# Antibody Fv variants against a YlxR domain-containing protein

Target, a YlxR domain-containing protein from Chloroflexota: MKGASRPDRSTAVTQTAKKKKGPRQKHVPQRTCVACRHTDAKRTLIRLVRDADARVHIDPTGKRNGRGAYLCNDPACWDQALRRHALERALRVSALHPDDLAALEAYARTLPSVTGVK

Starting Fv: VH: EVQLVESGGGLVKPGGSLRLSCAASGFTFSSYYMHWVRQTPEKRLEWVATIRKYGFWTYFPDSVKGRFTISRDNAKNSLYLQMNSLRAEDTAVYYCARNDTGTPENPSEGLDVWGQGTTVTVSS VL: DIVMTQTPLSLSVTPGQPASISCKSSQRLVDSDGNIYLNWYLQKPGQSPQLLIYYASKRFSGVPDRFSGSGSGTDFTLKISRVEAEDVGVYYCMQTLSYPQTFGGGTKVEIK

Predicted structure:
Amino acid sequence: MKGASRPDRSTAVTQTAKKKKGPRQKHVPQRTCVACRHTDAKRTLIRLVRDADARVHIDPTGKRNGRGAYLCNDPACWDQALRRHALERALRVSALHPDDLAALEAYARTLPSVTGVK
Amino acid sequence: EVQLVESGGGLVKPGGSLRLSCAASGFTFSSYYMHWVRQTPEKRLEWVATIRKYGFWTYFPDSVKGRFTISRDNAKNSLYLQMNSLRAEDTAVYYCARNDTGTPENPSEGLDVWGQGTTVTVSS
Amino acid sequence: DIVMTQTPLSLSVTPGQPASISCKSSQRLVDSDGNIYLNWYLQKPGQSPQLLIYYASKRFSGVPDRFSGSGSGTDFTLKISRVEAEDVGVYYCMQTLSYPQTFGGGTKVEIK
């Protein structure tokens, strides 16, 4: 159960929250595949975003507003996330719209198969 | 009443092909992952294939990958297994099975409905 | 591949006595969601397998409460608190954590 990194960003954990003065350093959140929990940025992570209407989009540029979640570019991670409801929990939706689910499955089919089912 | 009914089994020579069918009734077929599982003459159970709800994505163990194809027709409530290049070790009773994954609030797992099975014998 | 090993291969039980079946996996079956991806099936004579337990310990609908599943890590147990004649058959564990999904070899339960 392992996934891929998001292509546009790497993630770091902010240490302590005591710094509120002076020029603010950019906090880069640690990004983790919701399926395999890969926490290191060695794999491409693909962002999925929930918009204001609770619709879910694939966000390859990372520029869409909304609550985000990440999956590796490994189709096994997409299958696991959809099968085990990890995406719904991460995006805080009670269900994926059927058109969104179909689009997510179609997109996952375009991903490179790095290994068989794991 | 929820039912799965397999058909298409039979006797086939090594190297031959068969297509198995599974007819579903009594539930919303397109809402479920579907599987094929086979039971050998020694009574071992082996997972053979999985297909997702819309049929875009399929999975196989190495023992059948490249020889078997799983497909579904959600409009006809039907699941299929195309078996090519059959070998003696493919001899088994083939079951179709429904997999309910539940909802995010009430997740579920397991093959909760099975058909009666259809027998495939691969012999010279 | 995750190897599933069941013991014993068979057991004979006096009606009304308990039975215990072991299933061991070659790696842990818990996922990041906290669930344990281990299921139990019973195949009665002449029938297809039927689901008894999912997530290691959750009874499937309609399964009598004399069946209970437990386990942690790689060691799992199915217990029947008082075996009845209708419990005769072959019991299989199955992991669904990762592909290929794999079954244990089965445990035959008989009445003596």
């Amino acid at each position: 159960m392992k996934g891929a990194s998001r292509p546009d960003r790497s993630t770091a954990v902010t240490q302590t929250a005591k710094k509120k003065k002076g020029p603010r350093q950019k906090h880069v959140p640690q990004r983790t595949c919701v399926a395999c929990r890969h926490t290191d940025a060695k794999r491409t992570l693909i962002r999925l975003v929930r918009d204001a209407d609770a619709r879910v989009h694939i966000d390859p540029t990372g520029k869409r507003n909304g609550r985000g979640a990440y999956l590796c570019n490994d189709p096994a991670c997409w299958d696991q996330a959809l099968r085990r409801h990890a995406l719904e929990r991460a995006l805080r939706v009670s269900a994926l719209h059927p058109d969104d689910l179909a689009a997510l499955e179609a997109y996952a089919r375009t991903l490179p198969s790095v290994t068989g089912v794991k | 009443e929820v039912q799965l009914v397999e058909s298409g089994g039979g006797l086939v020579k090594p190297g031959g092909s068969l297509r198995l069918s599974c007819a579903a009734s009594g539930f919303t077929f397109s809402s479920y992952y579907m599987h094929w599982v086979r039971q050998t003459p020694e009574k071992r159970l082996e997972w053979v294939a999985t297909i997702r709800k819309y049929g875009f994505w399929t999975y196989f163990p190495d023992s059948v990958k490249g020889r078997f194809t799983i497909s579904r027709d959600n409009a006809k409530n039907s699941l299929y297994l195309q078996m090519n290049s059959l070998r003696a070790e493919d001899t088994a009773v083939y079951y179709c099975a429904r997999n309910d994954t539940g909802t995010p609030e009430n997740p579920s797992e397991g093959l909760d409905v099975w058909g009666q099975g259809t027998t495939v014998t691969v012999s010279s | 591949d995750i190897v599933m090993t069941q013991t014993p291969l068979s057991l004979s039980v006096t009606p009304g006595q308990p039975a215990s079946i072991s299933c061991k996996s070659s790696q842990r079956l818990v996922d990041s969601d906290g669930n344990i991806y281990l299921n139990w099936y019973l195949q009665k004579p002449g029938q297809s397998p039927q689901l008894l337990i999912y997530y290691a310990s959750k009874r499937f609908s309609g399964v009598p409460d004399r069946f209970s599943g437990s386990g942690s890590g790689t060691d799992f147990t199915l217990k029947i608190s008082r075996v009845e004649a209708e419990d005769v058959g072959v019991y299989y564990c199955m992991q669904t954590l990762s592909y290929p999904q794999t079954f244990g070899g089965g445990t035959k339960v008989e009445i003596k």

Binder residues are marked VH or VL, and numbering is sequential along each chain. All structures were computed, and every outcome reflects a prediction model's scoring of the interface rather than a measurement.

The site had two main parts. One target helix presented Asp79, Gln80, Arg83 and Arg84, followed by His85 in a loop, and this stretch met CDRs from both chains. Another, bearing Leu101, Glu105, Ala108 and Arg109, lay against CDR-H2. Each trial was made on and compared with the template, the best design up to that point.

## CDR-H3 near target Arg83 and His85

In trial 1, VH Pro104 to Leu ranked far lower. Proline had rested against target His85 and Glu88, and its ring may have shaped the loop. The variant could not be placed reliably, so its contacts were unknown.

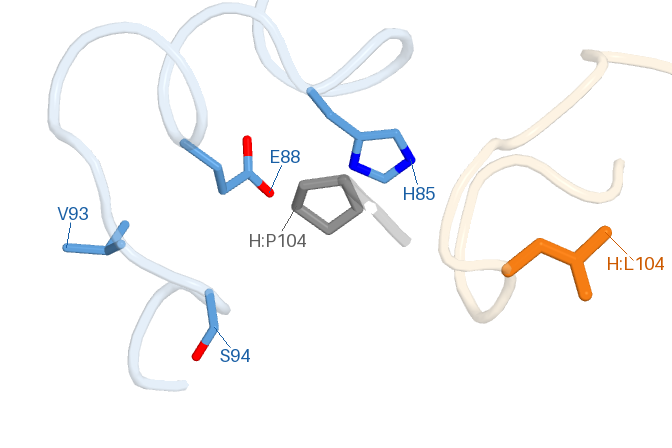
VH Pro104 to Leu overlaid on the template pose near target His85 and Glu88, with the old side chain gray, the new orange and target residues blue. Throughout, dashed lines are the polar contacts of just the one model drawn; the text counts only contacts that most of the models share.

VH Gly102 to Asp, in trial 2, was predicted to be damaging. The glycine had formed a backbone hydrogen bond to target His85. No dependable complex emerged, although a charged side chain might have disturbed this close approach.

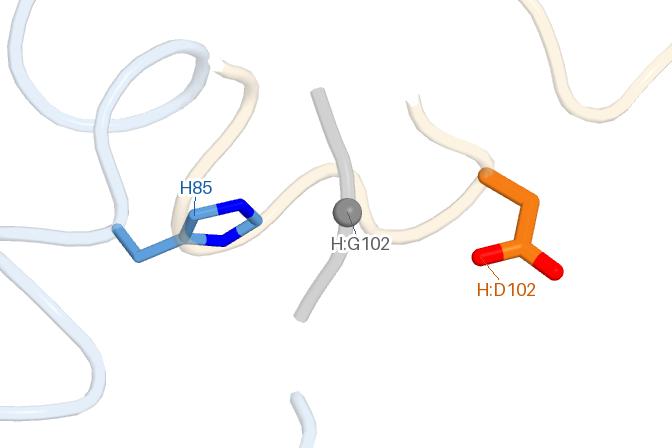
VH Gly102 to Asp on the template pose, beside target His85.

With VH Glu105 to Asp in trial 3, computed binding went down. This glutamate had only grazed target Ser94, and the variant's position was uncertain, so contacts did not explain the loss.

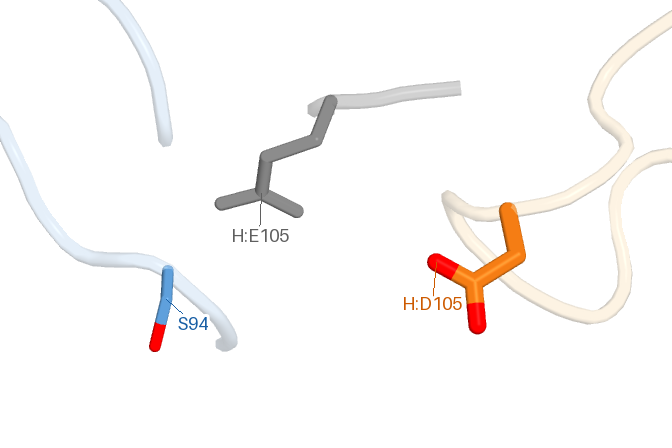
VH Glu105 to Asp on the template pose, beside target Ser94.

Trial 4, VH Glu109 to Phe, was far inferior by the score. Glutamate had formed a salt bridge with target Arg83, which an uncharged ring cannot supply. The prediction gave no trustworthy arrangement for the variant.

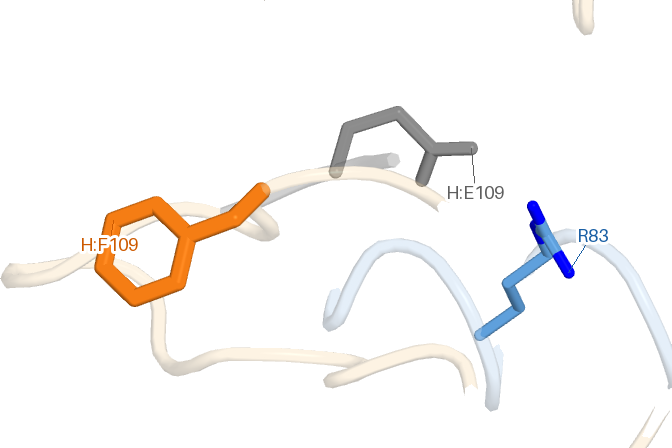
VH Glu109 to Phe on the template pose, beside target Arg83.

## CDR-H2 along the target Glu105 helix

With VH Trp57 to Leu in trial 5, the modelled interface improved greatly. Tryptophan had contacted target Pro75, Ala108 and Arg109; leucine kept the latter two and exchanged Pro75 for Glu105. The backbones of VH Tyr54, Gly55 and Phe56 also gained hydrogen bonds to target Glu105. The smaller side chain probably let the loop settle around that carboxylate, a good acceptor for backbone amides. This variant became the template.

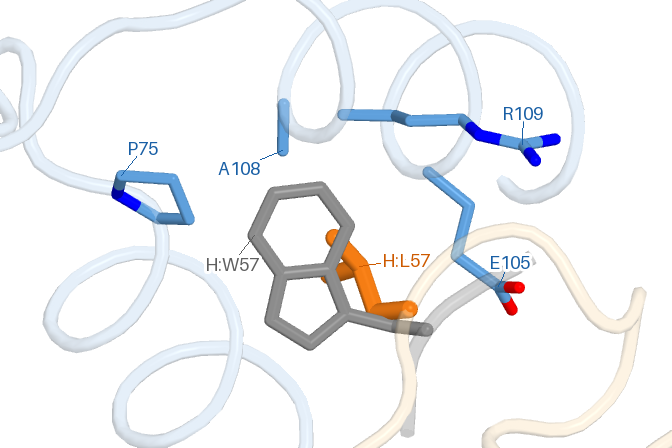
VH Trp57 to Leu, with target Pro75, Glu105, Ala108 and Arg109.

Trial 6, VH Gly55 to Tyr, ranked lower. Tyrosine lay against target Glu105 but lacked glycine's backbone hydrogen bond to it. VH Phe56 lost its bond and packing there too, and VH Tyr54 left target Ala102. The turn may have needed glycine's conformational freedom.

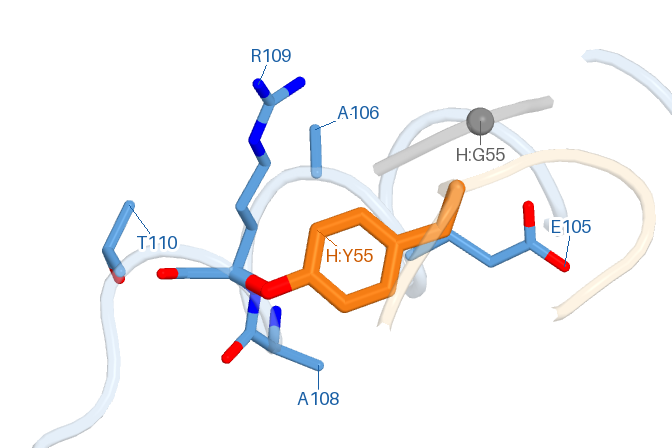
VH Gly55 to Tyr, with target Glu105, Ala106 and Arg109.

Computed binding fell with VH Tyr54 to Ile in trial 7. Isoleucine still touched target Ala102 and Glu105 but missed Leu101, and the backbone bonds from VH positions 54 to 56 to target Glu105 disappeared. New contacts between VH Thr58, Tyr59 and Phe60 and the target's C-terminal tail apparently did not compensate.

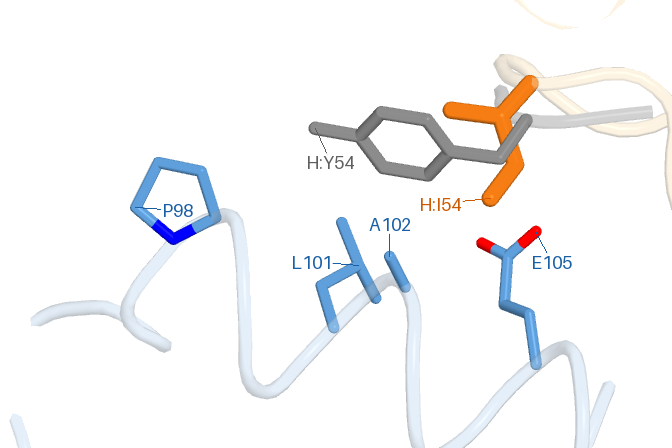
VH Tyr54 to Ile, with target Pro98, Leu101, Ala102 and Glu105.

## CDR-H3 and CDR-L3 around target Arg83 and His85

In trial 8, VH Pro104 to Asn was predicted to be severely damaging. No reliable structure showed what replaced proline's packing against target His85 and Glu88. Polar asparagine and nonpolar leucine both fared badly, suggesting that the ring itself mattered.

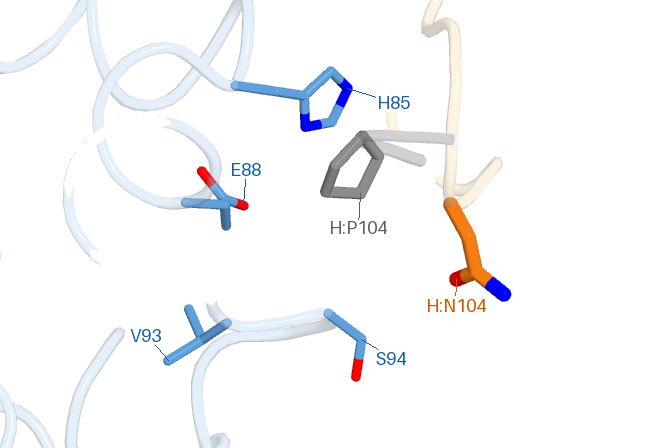
VH Pro104 to Asn on the template pose, near target His85 and Glu88.

VH Glu109 to Gly ranked much lower in trial 9. The mutation removed the carboxylate that had paired with target Arg83 and left the binding geometry unresolved. Since bulky and minimal replacements both did poorly, loss of charge was the likely common cause.

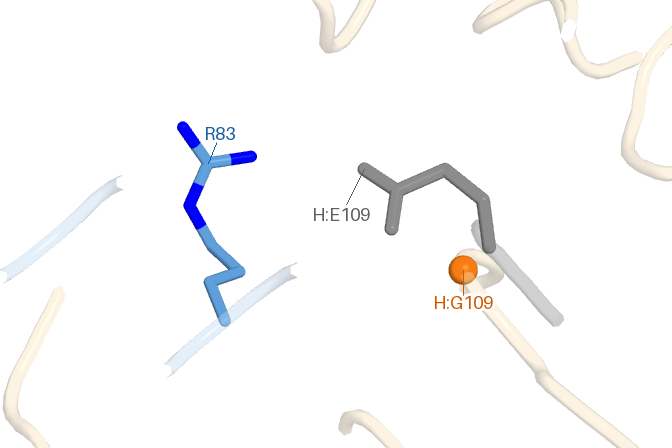
VH Glu109 to Gly, with target Arg83.

Trial 10, VL Gln101 to Leu, was predicted to be tolerated, ranking about level with the template. Glutamine had only brushed target Arg83, and leucine made no consistent contact. VH Asn99 lost its hydrogen bond to that arginine, while VH Arg52 and Thr101 gained packing against it and VL Ser32 bonded to the target Ala35 backbone. These shifts may have cancelled out, and the mutation was not kept.

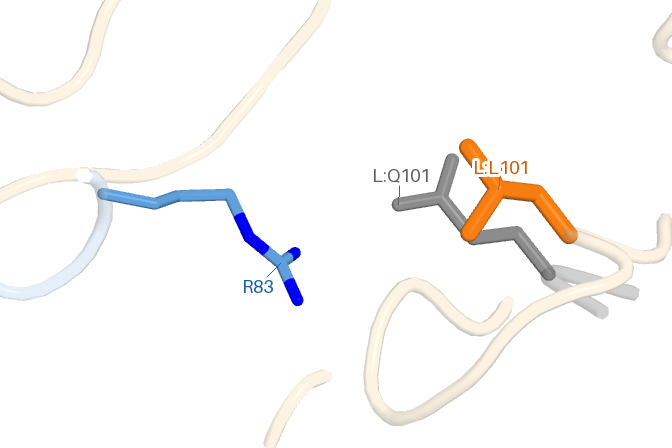
VL Gln101 to Leu, with target Arg83.

The modelled interface deteriorated with VH Thr101 to Leu in trial 11. Leucine retained the backbone bond to target His85 and added packing against Arg83. However, VH Asn99 and Gly102 lost their bonds to target Arg83 and His85, respectively, perhaps because the larger side chain displaced its neighbours.

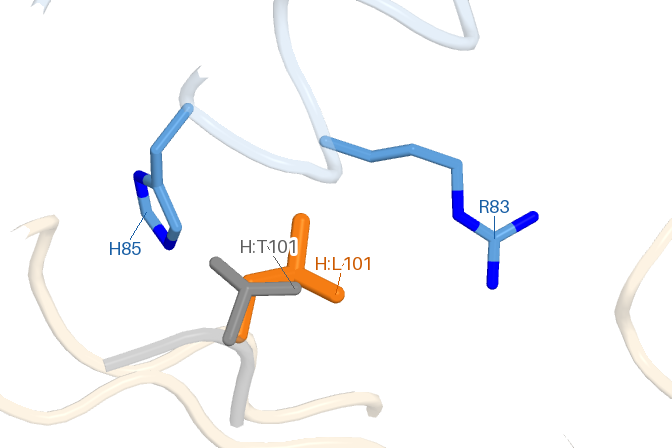
VH Thr101 to Leu, with target Arg83 and His85.

## CDR-H2 beside target Arg109

In trial 12, VH Leu57 to Ile was markedly inferior by the score. Of leucine's contacts with target Glu105, Ala108 and Arg109, only the last remained, and VL Tyr99 lost a hydrogen bond to target Asp79. Shape seemed to matter beyond hydrophobicity: isoleucine branches nearer the backbone than leucine, and tryptophan is much larger.

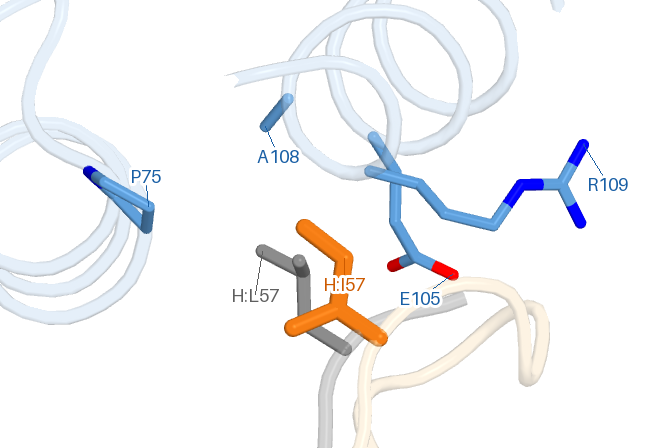
VH Leu57 to Ile, with target Pro75, Glu105, Ala108 and Arg109.

VH Phe56 to Arg, in trial 13, sent computed binding sharply down. Phenylalanine had covered target Glu105, Ala106 and Arg109. A positive charge beside target Arg109 could have been repelled, but the variant's placement was too uncertain to show this.

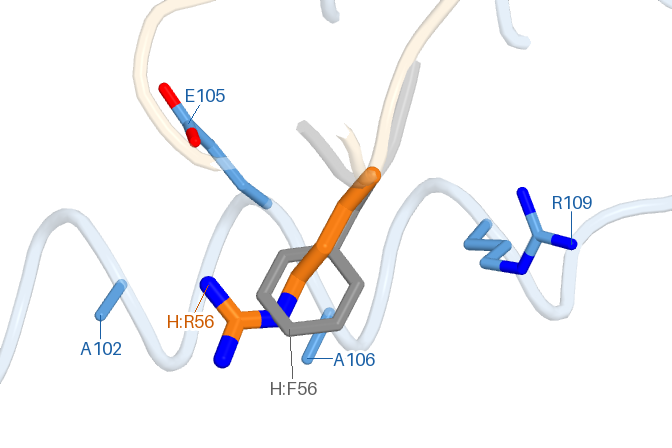
VH Phe56 to Arg, with target Ala102, Glu105, Ala106 and Arg109.

## VL around target Arg84

Trial 14, VL Asp31 to Glu, ranked below the template. The salt bridge with target Arg84 survived, but packing against it and the hydrogen bond to target Gln80 did not. The shorter acid appeared better sized to engage both partners.

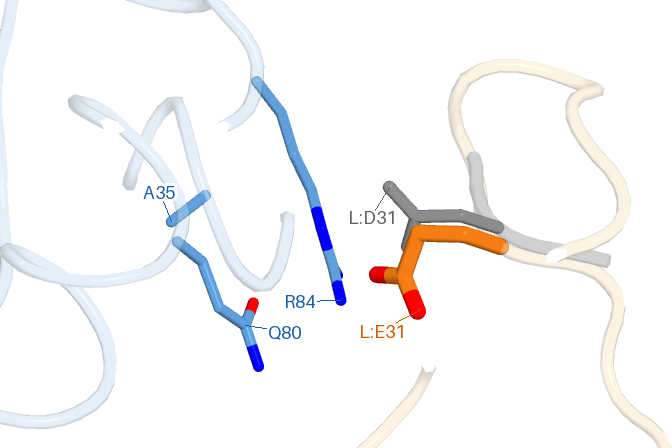
VL Asp31 to Glu, with target Ala35, Gln80 and Arg84.

With VL Leu97 to Asp in trial 15, the modelled interface deteriorated. The backbone bond to target Arg84 persisted, aspartate added a salt bridge to target Lys2, and VH made further contacts. These gains left the decline unexplained.

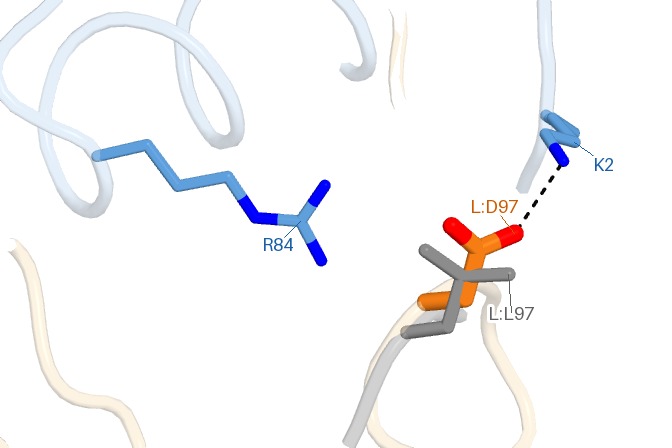
VL Leu97 to Asp, with target Lys2 and Arg84.

## VH facing target Asp79, Arg83 and Glu105

In trial 16, VH Asn99 to Leu was predicted to be advantageous. Packing against target Arg83 replaced a hydrogen bond to it, and VL Gln101 now bonded to that arginine. VH Tyr33 gained packing against target Asp79 and a bond to its backbone. Together these apparently outweighed losing the VH Arg52 salt bridge to target Asp79 and the VH Gly102 bond to target His85. The mutation joined the template.

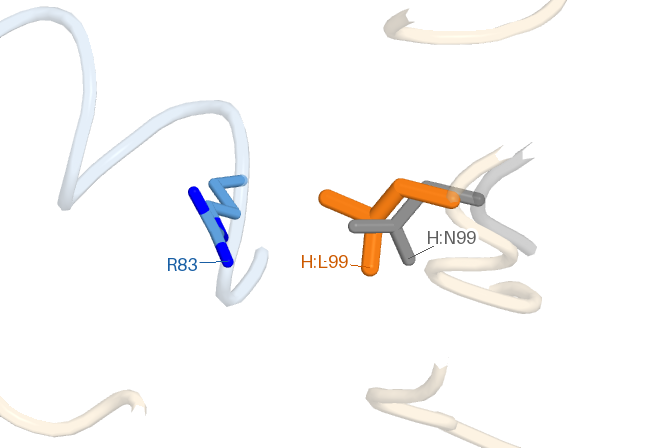
VH Asn99 to Leu, with target Arg83.

With VH Arg52 to Ser in trial 17, computed binding went up. Arginine had contacted target Leu82 and formed a salt bridge with Glu105; serine touched that glutamate and hydrogen-bonded to it. VH Lys53 and Thr101 gained packing against target Leu101 and Arg83, respectively, and VH Gly102 recovered its bond to target His85. Some contacts lapsed, including that of VH Leu99 with target Arg83. A compact hydroxyl may have suited the space better than a long charged side chain, and the mutation was kept.

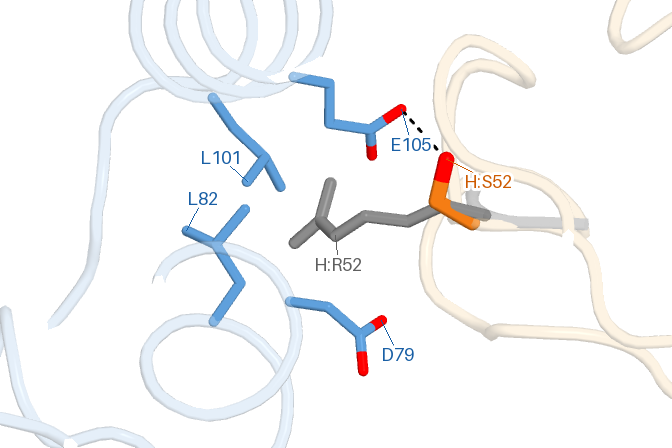
VH Arg52 to Ser, with target Asp79, Leu82, Leu101 and Glu105.

## The whole interface

The best design combined VH Trp57 to Leu, Asn99 to Leu and Arg52 to Ser, and ranked far higher than the starting Fv.

Final Fv: VH: EVQLVESGGGLVKPGGSLRLSCAASGFTFSSYYMHWVRQTPEKRLEWVATISKYGFLTYFPDSVKGRFTISRDNAKNSLYLQMNSLRAEDTAVYYCARLDTGTPENPSEGLDVWGQGTTVTVSS VL: DIVMTQTPLSLSVTPGQPASISCKSSQRLVDSDGNIYLNWYLQKPGQSPQLLIYYASKRFSGVPDRFSGSGSGTDFTLKISRVEAEDVGVYYCMQTLSYPQTFGGGTKVEIK

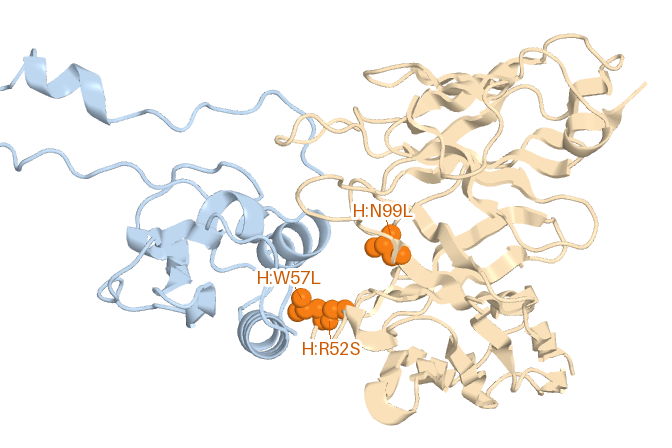
The final complex, with the target pale blue, the binder pale orange and side chains differing from the start as orange spheres.

Around target Glu105, the predictions favored hydrogen bonds from the CDR-H2 backbone and a small polar VH Ser52. Glycine at VH 55, aromatic rings at VH 54 and 56, and leucine at VH 57 completed the fit to this helix.

At target Arg83, they favored acidic VH Glu109, with nonpolar VH Leu99 nearby. Target His85 was best served by VH Thr101, Gly102 and Pro104, and target Arg84 by the short acid VL Asp31, alongside the VL Tyr37 ring and the backbones of VL Thr96 and Leu97.

The predictions argued most strongly against replacing VH Pro104, removing the charge of VH Glu109, placing arginine at VH 56, or using tryptophan or isoleucine at VH 57. They also disfavored substituting VH Gly55 or Gly102. Neither a chemically conservative swap nor an added salt bridge ensured a higher rank.